# Designing a minibinder against a RidA family protein

The target was a RidA family protein from Acidobacteriota.

Target sequence: MGSAAAVGVAQAHSEKTWTPKKQIIGLKPGEVRRGALLSGTVRSGNLLFLSGTGGWYPNRRKEPGDAKVQIRSVLDRMKEKLEAAGSSLDNVLQVTICLADMKNNYDPMNEAYKEYFPTNPPARSCFPAGPFRREGSLLQVDAVAYVD

Starting binder sequence: SDGEADPNETVEELLGRARRTIDLLEEVLRDLRRLKADWEDIEDARQHLVHLQLARERYRRDPNEKTREILVHIQKRGWGAVEGNRELIEELQ

Backbone model:
Amino acid sequence: MGSAAAVGVAQAHSEKTWTPKKQIIGLKPGEVRRGALLSGTVRSGNLLFLSGTGGWYPNRRKEPGDAKVQIRSVLDRMKEKLEAAGSSLDNVLQVTICLADMKNNYDPMNEAYKEYFPTNPPARSCFPAGPFRREGSLLQVDAVAYVD
Amino acid sequence: SDGEADPNETVEELLGRARRTIDLLEEVLRDLRRLKADWEDIEDARQHLVHLQLARERYRRDPNEKTREILVHIQKRGWGAVEGNRELIEELQ
């Protein structure tokens, strides 16, 4: 009766340290933002935390579109946030979606959502929500991602 | 013009186009604040500015196909934000 080699013990002895600090993406050293309700992207170690984003921003202000249009708008913005921070959509670990009129919007939203995470999609929760503050807004999305 | 990408842009030409869009976003942001635009509109414009500044600096430091692609993409979105917010500014005035 043989046993597996203990190869991993020696290689697993390396130590990894986590130094949790809050870095606001886009702030210069020493800069302090006052009066803001949120930061767009926060980094701690190799993790990125993205604030919730709605699909109505400025080229959607007058014509917010349906759930498909809005989820694409949000996920395009998420891609922008991640790329600006040195990350990518492939690095997303968790997505949280707040969705209005879930009965009618869930399937159309998912159809467009799949375009952005075609393989190995992140963890996800989708919550019924609304009404949102902006007229015509159907959803808001936040995420956690990693960055190397 | 600055709203259209040119695949033959040199490194310096793209950096310049991005810089000009940054300058316009700074102007937009000042106007939105002066006119007391809704907080979310101000924050949206500010985030476009930050993202473009970061993408431009990355490309400047390490010009390659990946950093170029990212900068072109983010500059296009920043330009759209300039155009959209100019409309909002006209409405607020």
């Amino acid at each position: 009766m043989g046993s597996a080699a203990a190869v991993g013990v020696a290689q697993a002895h390396s130590e990894k340290t986590w130094t949790p600090k809050k870095q606001i993406i886009g702030l210069k050293p020493g800069e302090v933002r006052r009066g803001a309700l949120l930061s767009g992207t926060v980094r701690s170690g190799n993790l990125l935390f993205l604030s919730g984003t709605g699909g109505w921003y400025p080229n959607r202000r007058k014509e917010p579109g349906d759930a498909k249009v809005q989820i694409r708008s949000v996920l395009d913005r998420m891609k922008e946030k991640l790329e600006a921070a040195g990350s990518s959509l492939d690095n997303v670990l968790q997505v949280t979606i707040c969705l209005a009129d879930m009965k009618n919007n869930y399937d159309p939203m998912n159809e467009a959502y799949k375009e952005y995470f075609p393989t190995n999609p992140p963890a996800r929760s989708c919550f019924p929500a609304g009404p949102f503050r902006r007229e015509g807004s159907l959803l808001q999305v936040d995420a956690v991602a990693y960055v190397d | 013009s600055d709203g259209e990408a040119d695949p033959n842009e040199t490194v310096e030409e793209l950096l310049g186009r991005a810089r000009r869009t940054i300058d316009l976003l700074e102007e937009v942001l000042r106007d939105l604040r002066r006119l007391k635009a809704d907080w979310e509109d101000i924050e949206d414009a500010r985030q476009h500015l930050v993202h473009l500044q970061l993408a431009r600096e990355r490309y400047r430091r390490d010009p390659n196909e990946k950093t170029r692609e990212i900068l072109v993409h983010i500059q296009k979105r920043g330009w759209g934000a300039v155009e959209g917010n100019r409309e909002l500014i006209e409405e607020l005035q």

All structures and binding changes described here were computed predictions, not measurements.

## The contact faces of helices 2 and 3

Trial 1 made the swap G80D in binder helix 3, where the glycine had no lasting contact with the target. After the swap, the predicted affinity was about the same. The aspartate only grazed target N59, probably too lightly to matter. The starting design remained the template, the best design so far and the one on which the next swaps were made.

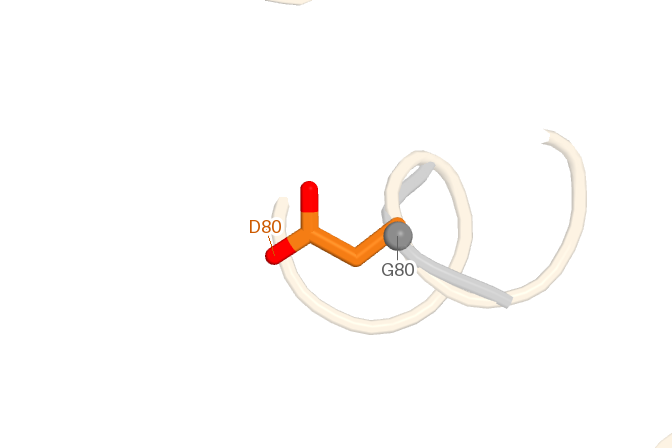
G80D, with no target residue near enough to draw; close-ups show the old side chain in gray, the new one in orange and target residues in blue. The close-ups each come from a single predicted structure, whose polar contacts are dashed; the description keeps to bonds found in a majority of the models.

Trial 2 made I74V in helix 3, shortening an isoleucine that rested against target E80 and A84. The binder with I74V was predicted to be a far weaker hit than the template. Valine still touched target E80 but no longer reached A84. Binder H51 also lost its hydrogen bond to target E80, although binder Q47 gained one to target K81. The swap removed just one carbon, which suggested that a close fit against this target helix was important.

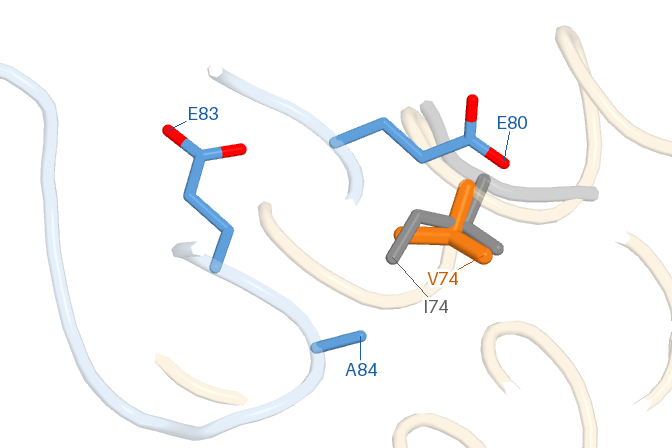
I74V beside target E80, E83 and A84.

Trial 3 combined E40D/R46Q/L88M. Binder E40 had lain against target W56 and formed salt bridges with R133 and R134. Binder R46 had sat beside the similarly charged target R33, and binder L88 against target R61. What these swaps produced was far weaker predicted binding. D40 kept only the bridge to target R133, Q46 scarcely reached target R33, and M88 still met target R61. Binder H48 lost its hydrogen bond to target E80. The shorter acid may have cost more than any relief of repulsion repaid, but no swap was tested alone.

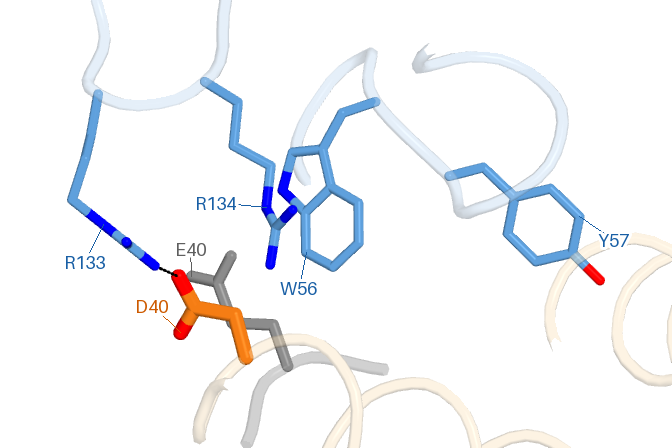
E40D with target W56, Y57, R133 and R134.

Trial 4 introduced W39I/D44Q/I70N. Binder W39 had leaned on target L37 and L38, binder D44 had held target R77 through a salt bridge and a backbone hydrogen bond, and binder I70 had touched target E83. This variant's predicted affinity, compared with that of the template, was far lower. The binder could not be placed reliably on the target, so no new contacts could be read. Shrinking an aromatic side chain, removing a charge and making a nonpolar contact polar could each have contributed.

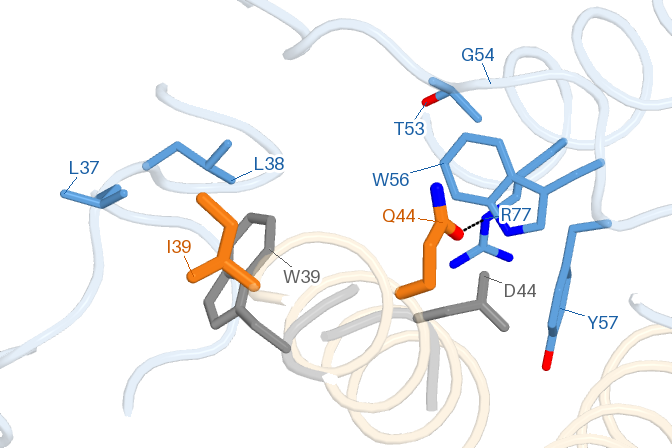
D44Q and W39I, with target residues including L37, L38, Y57 and R77.

Trial 5 made D44S/L54F/A81D. Besides holding target R77, binder D44 had touched target Y57, while binder L54 had met target A84 and binder A81 had brushed target P58. After these swaps, the computed affinity was far lower. S44 had no stable partner, F54 lay against target I25 and G26 instead, and D81 still only brushed target P58. New contacts appeared elsewhere, but binder H48 let go of target R77. Leaving that arginine without its helix 2 partners was a plausible cause, though the effects of the swaps could not be separated.

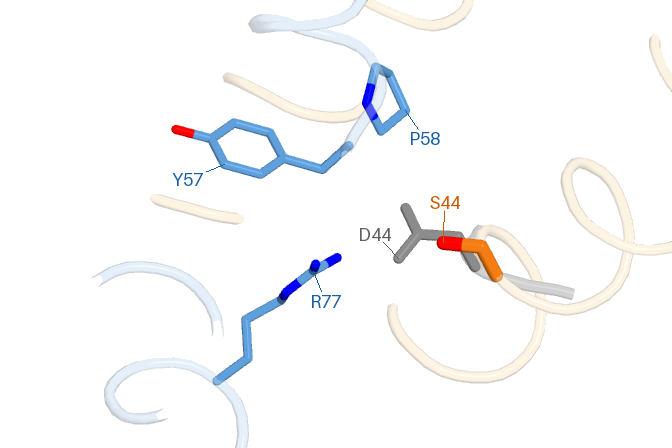
D44S near target Y57, P58 and R77.

Trial 6 tested D41Y in helix 2, replacing an aspartate that formed salt bridges with target R61 and R134. The binder with D41Y was a comparable hit to the template in the prediction. Tyrosine lay against target W56, P58, R61 and R134, so its broad ring may have made up for the lost charge pairing. The starting design was still the template.

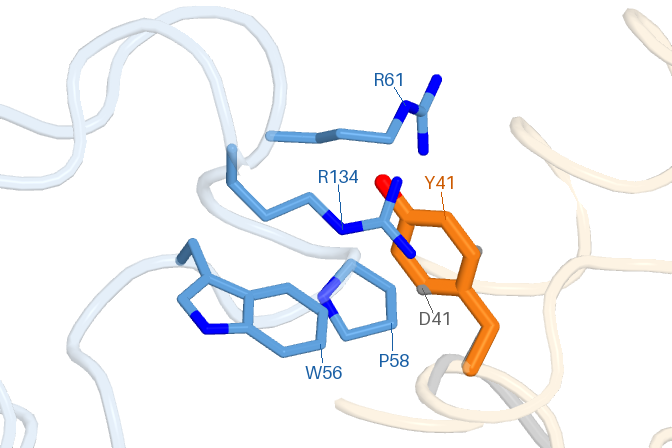
D41Y among target W56, P58, R61 and R134.

## The middle of helix 2 and the surrounding scaffold

Trial 7 made H51Q in helix 2. The histidine had formed a hydrogen bond with target E80 and nestled against E80, K81 and A84. What H51Q produced was tighter predicted binding, and this variant became the template. Glutamine hydrogen-bonded to target R77 and stayed against K81. Binder V50 gained contact with target I25 and G26, and binder R58 with target G86, while binder D44 and H48 gave up hydrogen bonds. Such scattered changes suggested that the gain came partly from a small resettling of the helix.

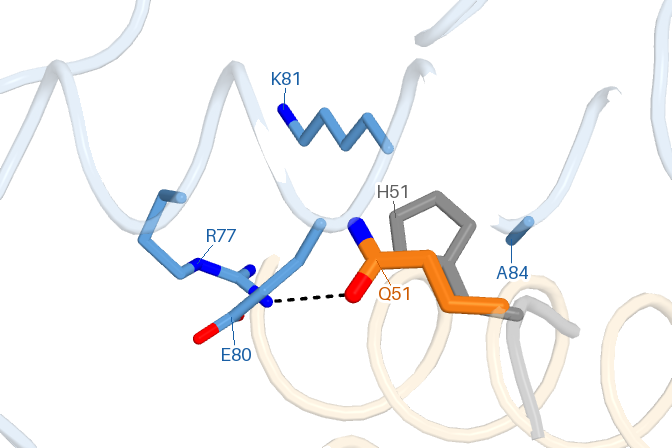
H51Q facing target R77, E80, K81 and A84.

Trial 8 placed D23N in helix 1, where the aspartate made no persistent contact with the target. Seemingly, the variant's predicted affinity was the same as that of the template. Asparagine found no partner either, so the charge here probably mattered little to the interface. The swap was not kept.

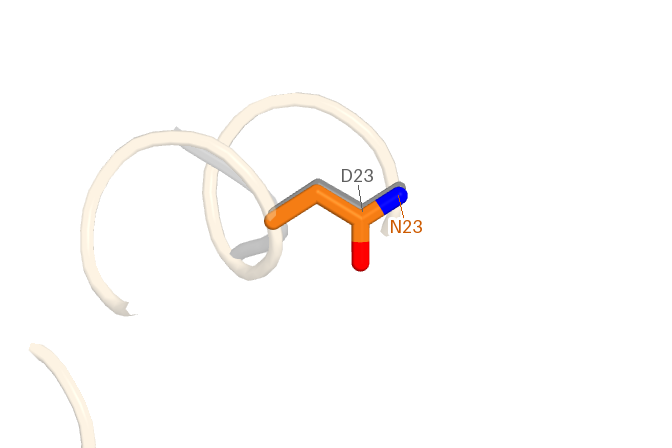
D23N, with no target residue close enough to be shown.

Trial 9 combined L54R/A81L/G84M. Binder L54 had rested on target A84, binder A81 had skimmed target N59, and binder G84 had no regular partner. After the swaps, the modelled affinity was far lower. R54 touched target I25 and A84, L81 met target Y57, and M84 made a backbone hydrogen bond with target R61. However, binder H48 and Q51 lost interactions with target R77, and binder I74 left target A84. The added bulk may have pushed the helices out of position, so that new contacts came at the expense of more valuable ones.

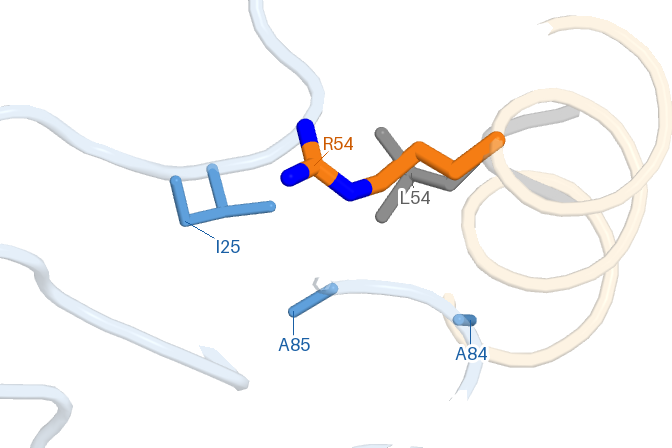
L54R beside target I25, A84 and A85.

## Salt bridges and the rim of the interface

Trial 10 made E91S near the end of helix 3. This glutamate, paired with target K62 in the starting design, formed a salt bridge with target R61 in the template. The binder with E91S was predicted to be a comparable hit, and the template stayed. Serine made no lasting contact. The bridge was probably worth little, as is common for charge pairs exposed to water.

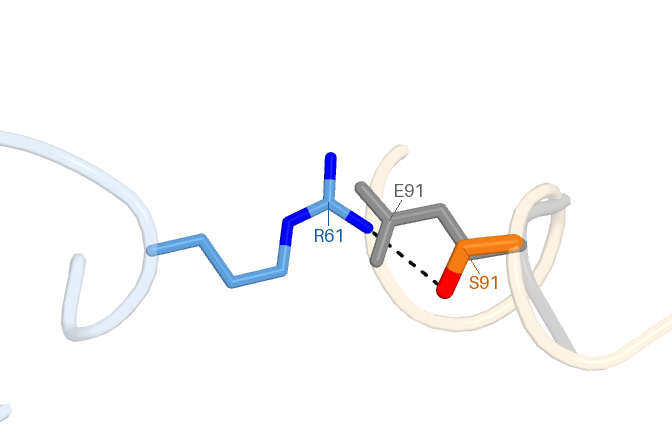
E91S near target R61.

Trial 11 tested D44E, lengthening the helix 2 acid that formed a salt bridge with target R77. What D44E produced was essentially unaltered predicted binding, and it was not carried forward. Glutamate preserved the bridge and also touched target Y57 and P58. Set beside the neutral replacements in trials 4 and 5, this suggested that charge mattered more than length here, although those trials had included other swaps.

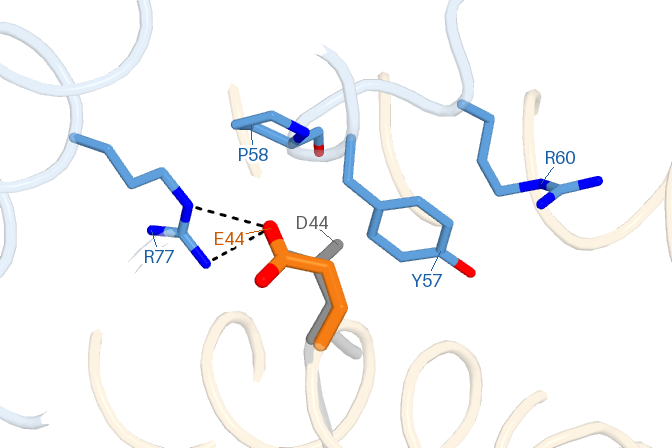
D44E with target Y57, P58, R60 and R77.

Trial 12 made G80A at a helix 3 glycine that, in this template, just reached target N59. The variant's computed affinity seemed the same as that of the template, which was retained. Alanine had no consistent partner, and binder V50 lost contact with target I25. As with aspartate in trial 1, the position appeared too peripheral to influence the result.

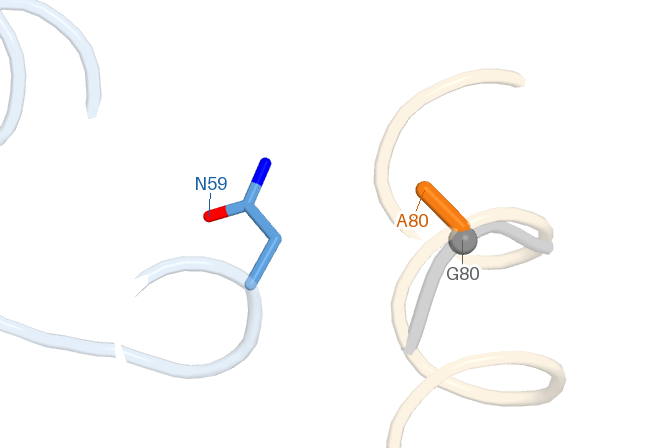
G80A near target N59.

Trial 13 made E91L, again replacing the glutamate paired with target R61. After the swap, the predicted affinity was about the same, and the template was unchanged. Leucine did not settle against the target. With both a small polar residue and a larger nonpolar one tolerated, this salt bridge looked dispensable.

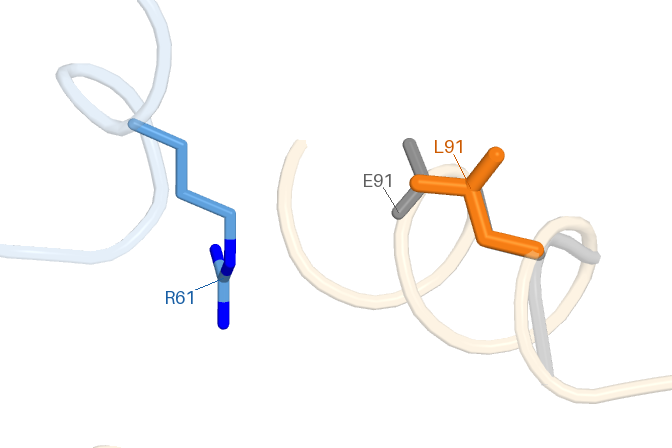
E91L near target R61.

## The middle of helix 3 and the loop before helix 2

Trial 14 combined Q51H/H73F/R77M. Binder Q51 had hydrogen-bonded to target R77 and touched K81, and binder H73 had hydrogen-bonded to target E80. Binder R77 had formed a salt bridge with target E80, but close to the positive charge of the target's own R77. The binder with these swaps was predicted to be a stronger hit and became the template.

The restored H51 regained its original contacts. F73 lay across target D76, K79 and E80, while M77 fitted against target Y57, D76, R77 and E80 and made a backbone hydrogen bond with Y57. Binder H48 also gained a hydrogen bond to target Y57. Charged side chains have nonpolar stems, and covering these while removing a repulsion may explain the gain. Since histidine at binder position 51 had earlier fared worse than glutamine, the helix 3 pair was the likelier source, though neither swap was isolated.

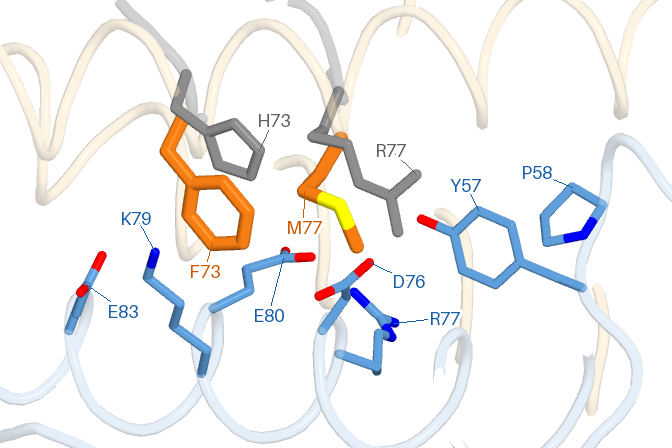
R77M and H73F, with target residues including Y57, D76, R77, K79 and E80.

Trial 15 made D38W in the loop before helix 2, where the aspartate formed salt bridges with target R133 and R134. What D38W produced was much the same predicted binding, and it was not kept. Tryptophan lay against the same arginines, while binder E40 lost its bridge to target R134. As in trial 6, an aromatic ring against arginine may have compensated for lost charge pairing.

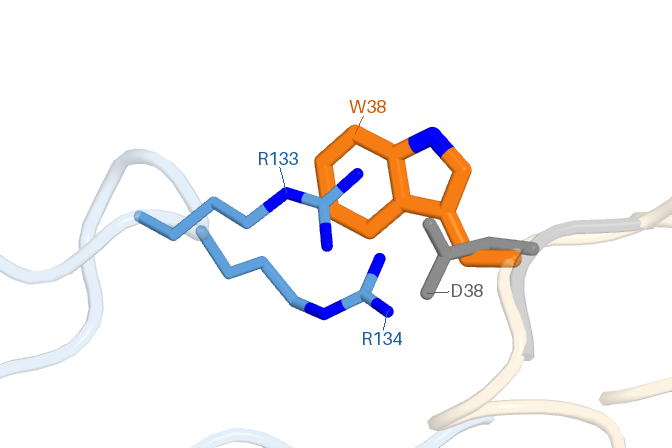
D38W beside target R133 and R134.

Trial 16 introduced M77T/G84Q/N85R in helix 3. Binder M77 had spanned target Y57, D76, R77 and E80, while binder N85 and G84 had hydrogen-bonded to target R61, the glycine through its backbone. Seemingly, this variant's predicted affinity was lower than that of the template. T77 made only a hydrogen bond to target E80, Q84 touched target P58 and R61, and R85 brought a positive charge close to target R61. Binder F73 also lost contact with target D76, and binder R58 its bond to the backbone of target E83. Reduced packing and new repulsion were both plausible causes.

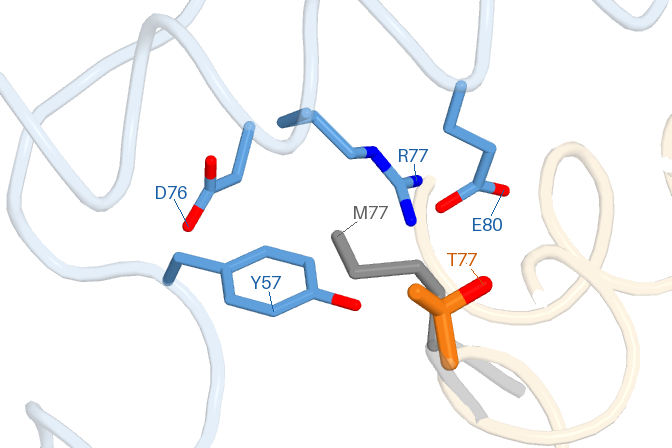
M77T with target Y57, D76, R77 and E80.

## The interface as a whole

The best design came from trial 14 and was predicted to bind far better than the starting design, with a confidently modelled interface. Because binder position 51 had returned to histidine, it differed from the start only by H73F/R77M.

Final binder sequence: SDGEADPNETVEELLGRARRTIDLLEEVLRDLRRLKADWEDIEDARQHLVHLQLARERYRRDPNEKTREILVFIQKMGWGAVEGNRELIEELQ

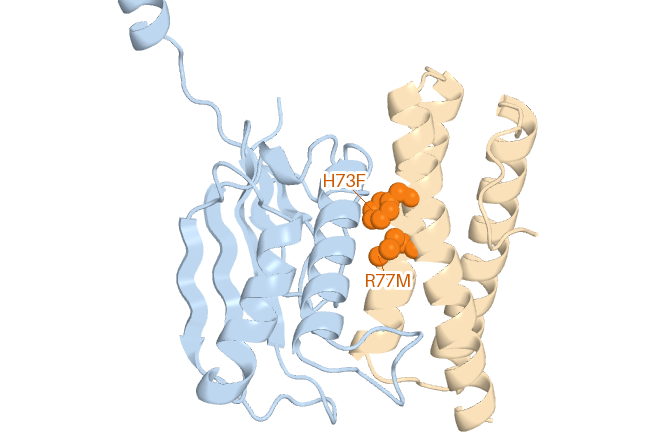
The final complex, with the target in pale blue, the binder in pale orange and the side chains changed by H73F/R77M as orange spheres.

The predictions favored sizeable nonpolar side chains over the target helix running from D76 to A84, supplied by binder I70, F73, I74 and M77. The most direct evidence concerned I74, where even valine was very costly. From helix 2 they favored polar partners for the same target helix: an acid of either length at position 44 facing target R77, and hydrogen bonding from binder H48, R58 and histidine or glutamine at 51.

At the target's loops, the favored design kept binder W39 against target L37 and L38, and set binder D38, E40, D41 and E43 against target arginines. Position 38 or 41 could take an aromatic ring instead, and binder positions 23, 80 and 91 tolerated every swap tried.

The predictions disfavored combinations that shortened binder E40 or M77, neutralized D44, enlarged positions 54 and 81, or placed an arginine beside target R61, although each of these warnings rested on swaps made together.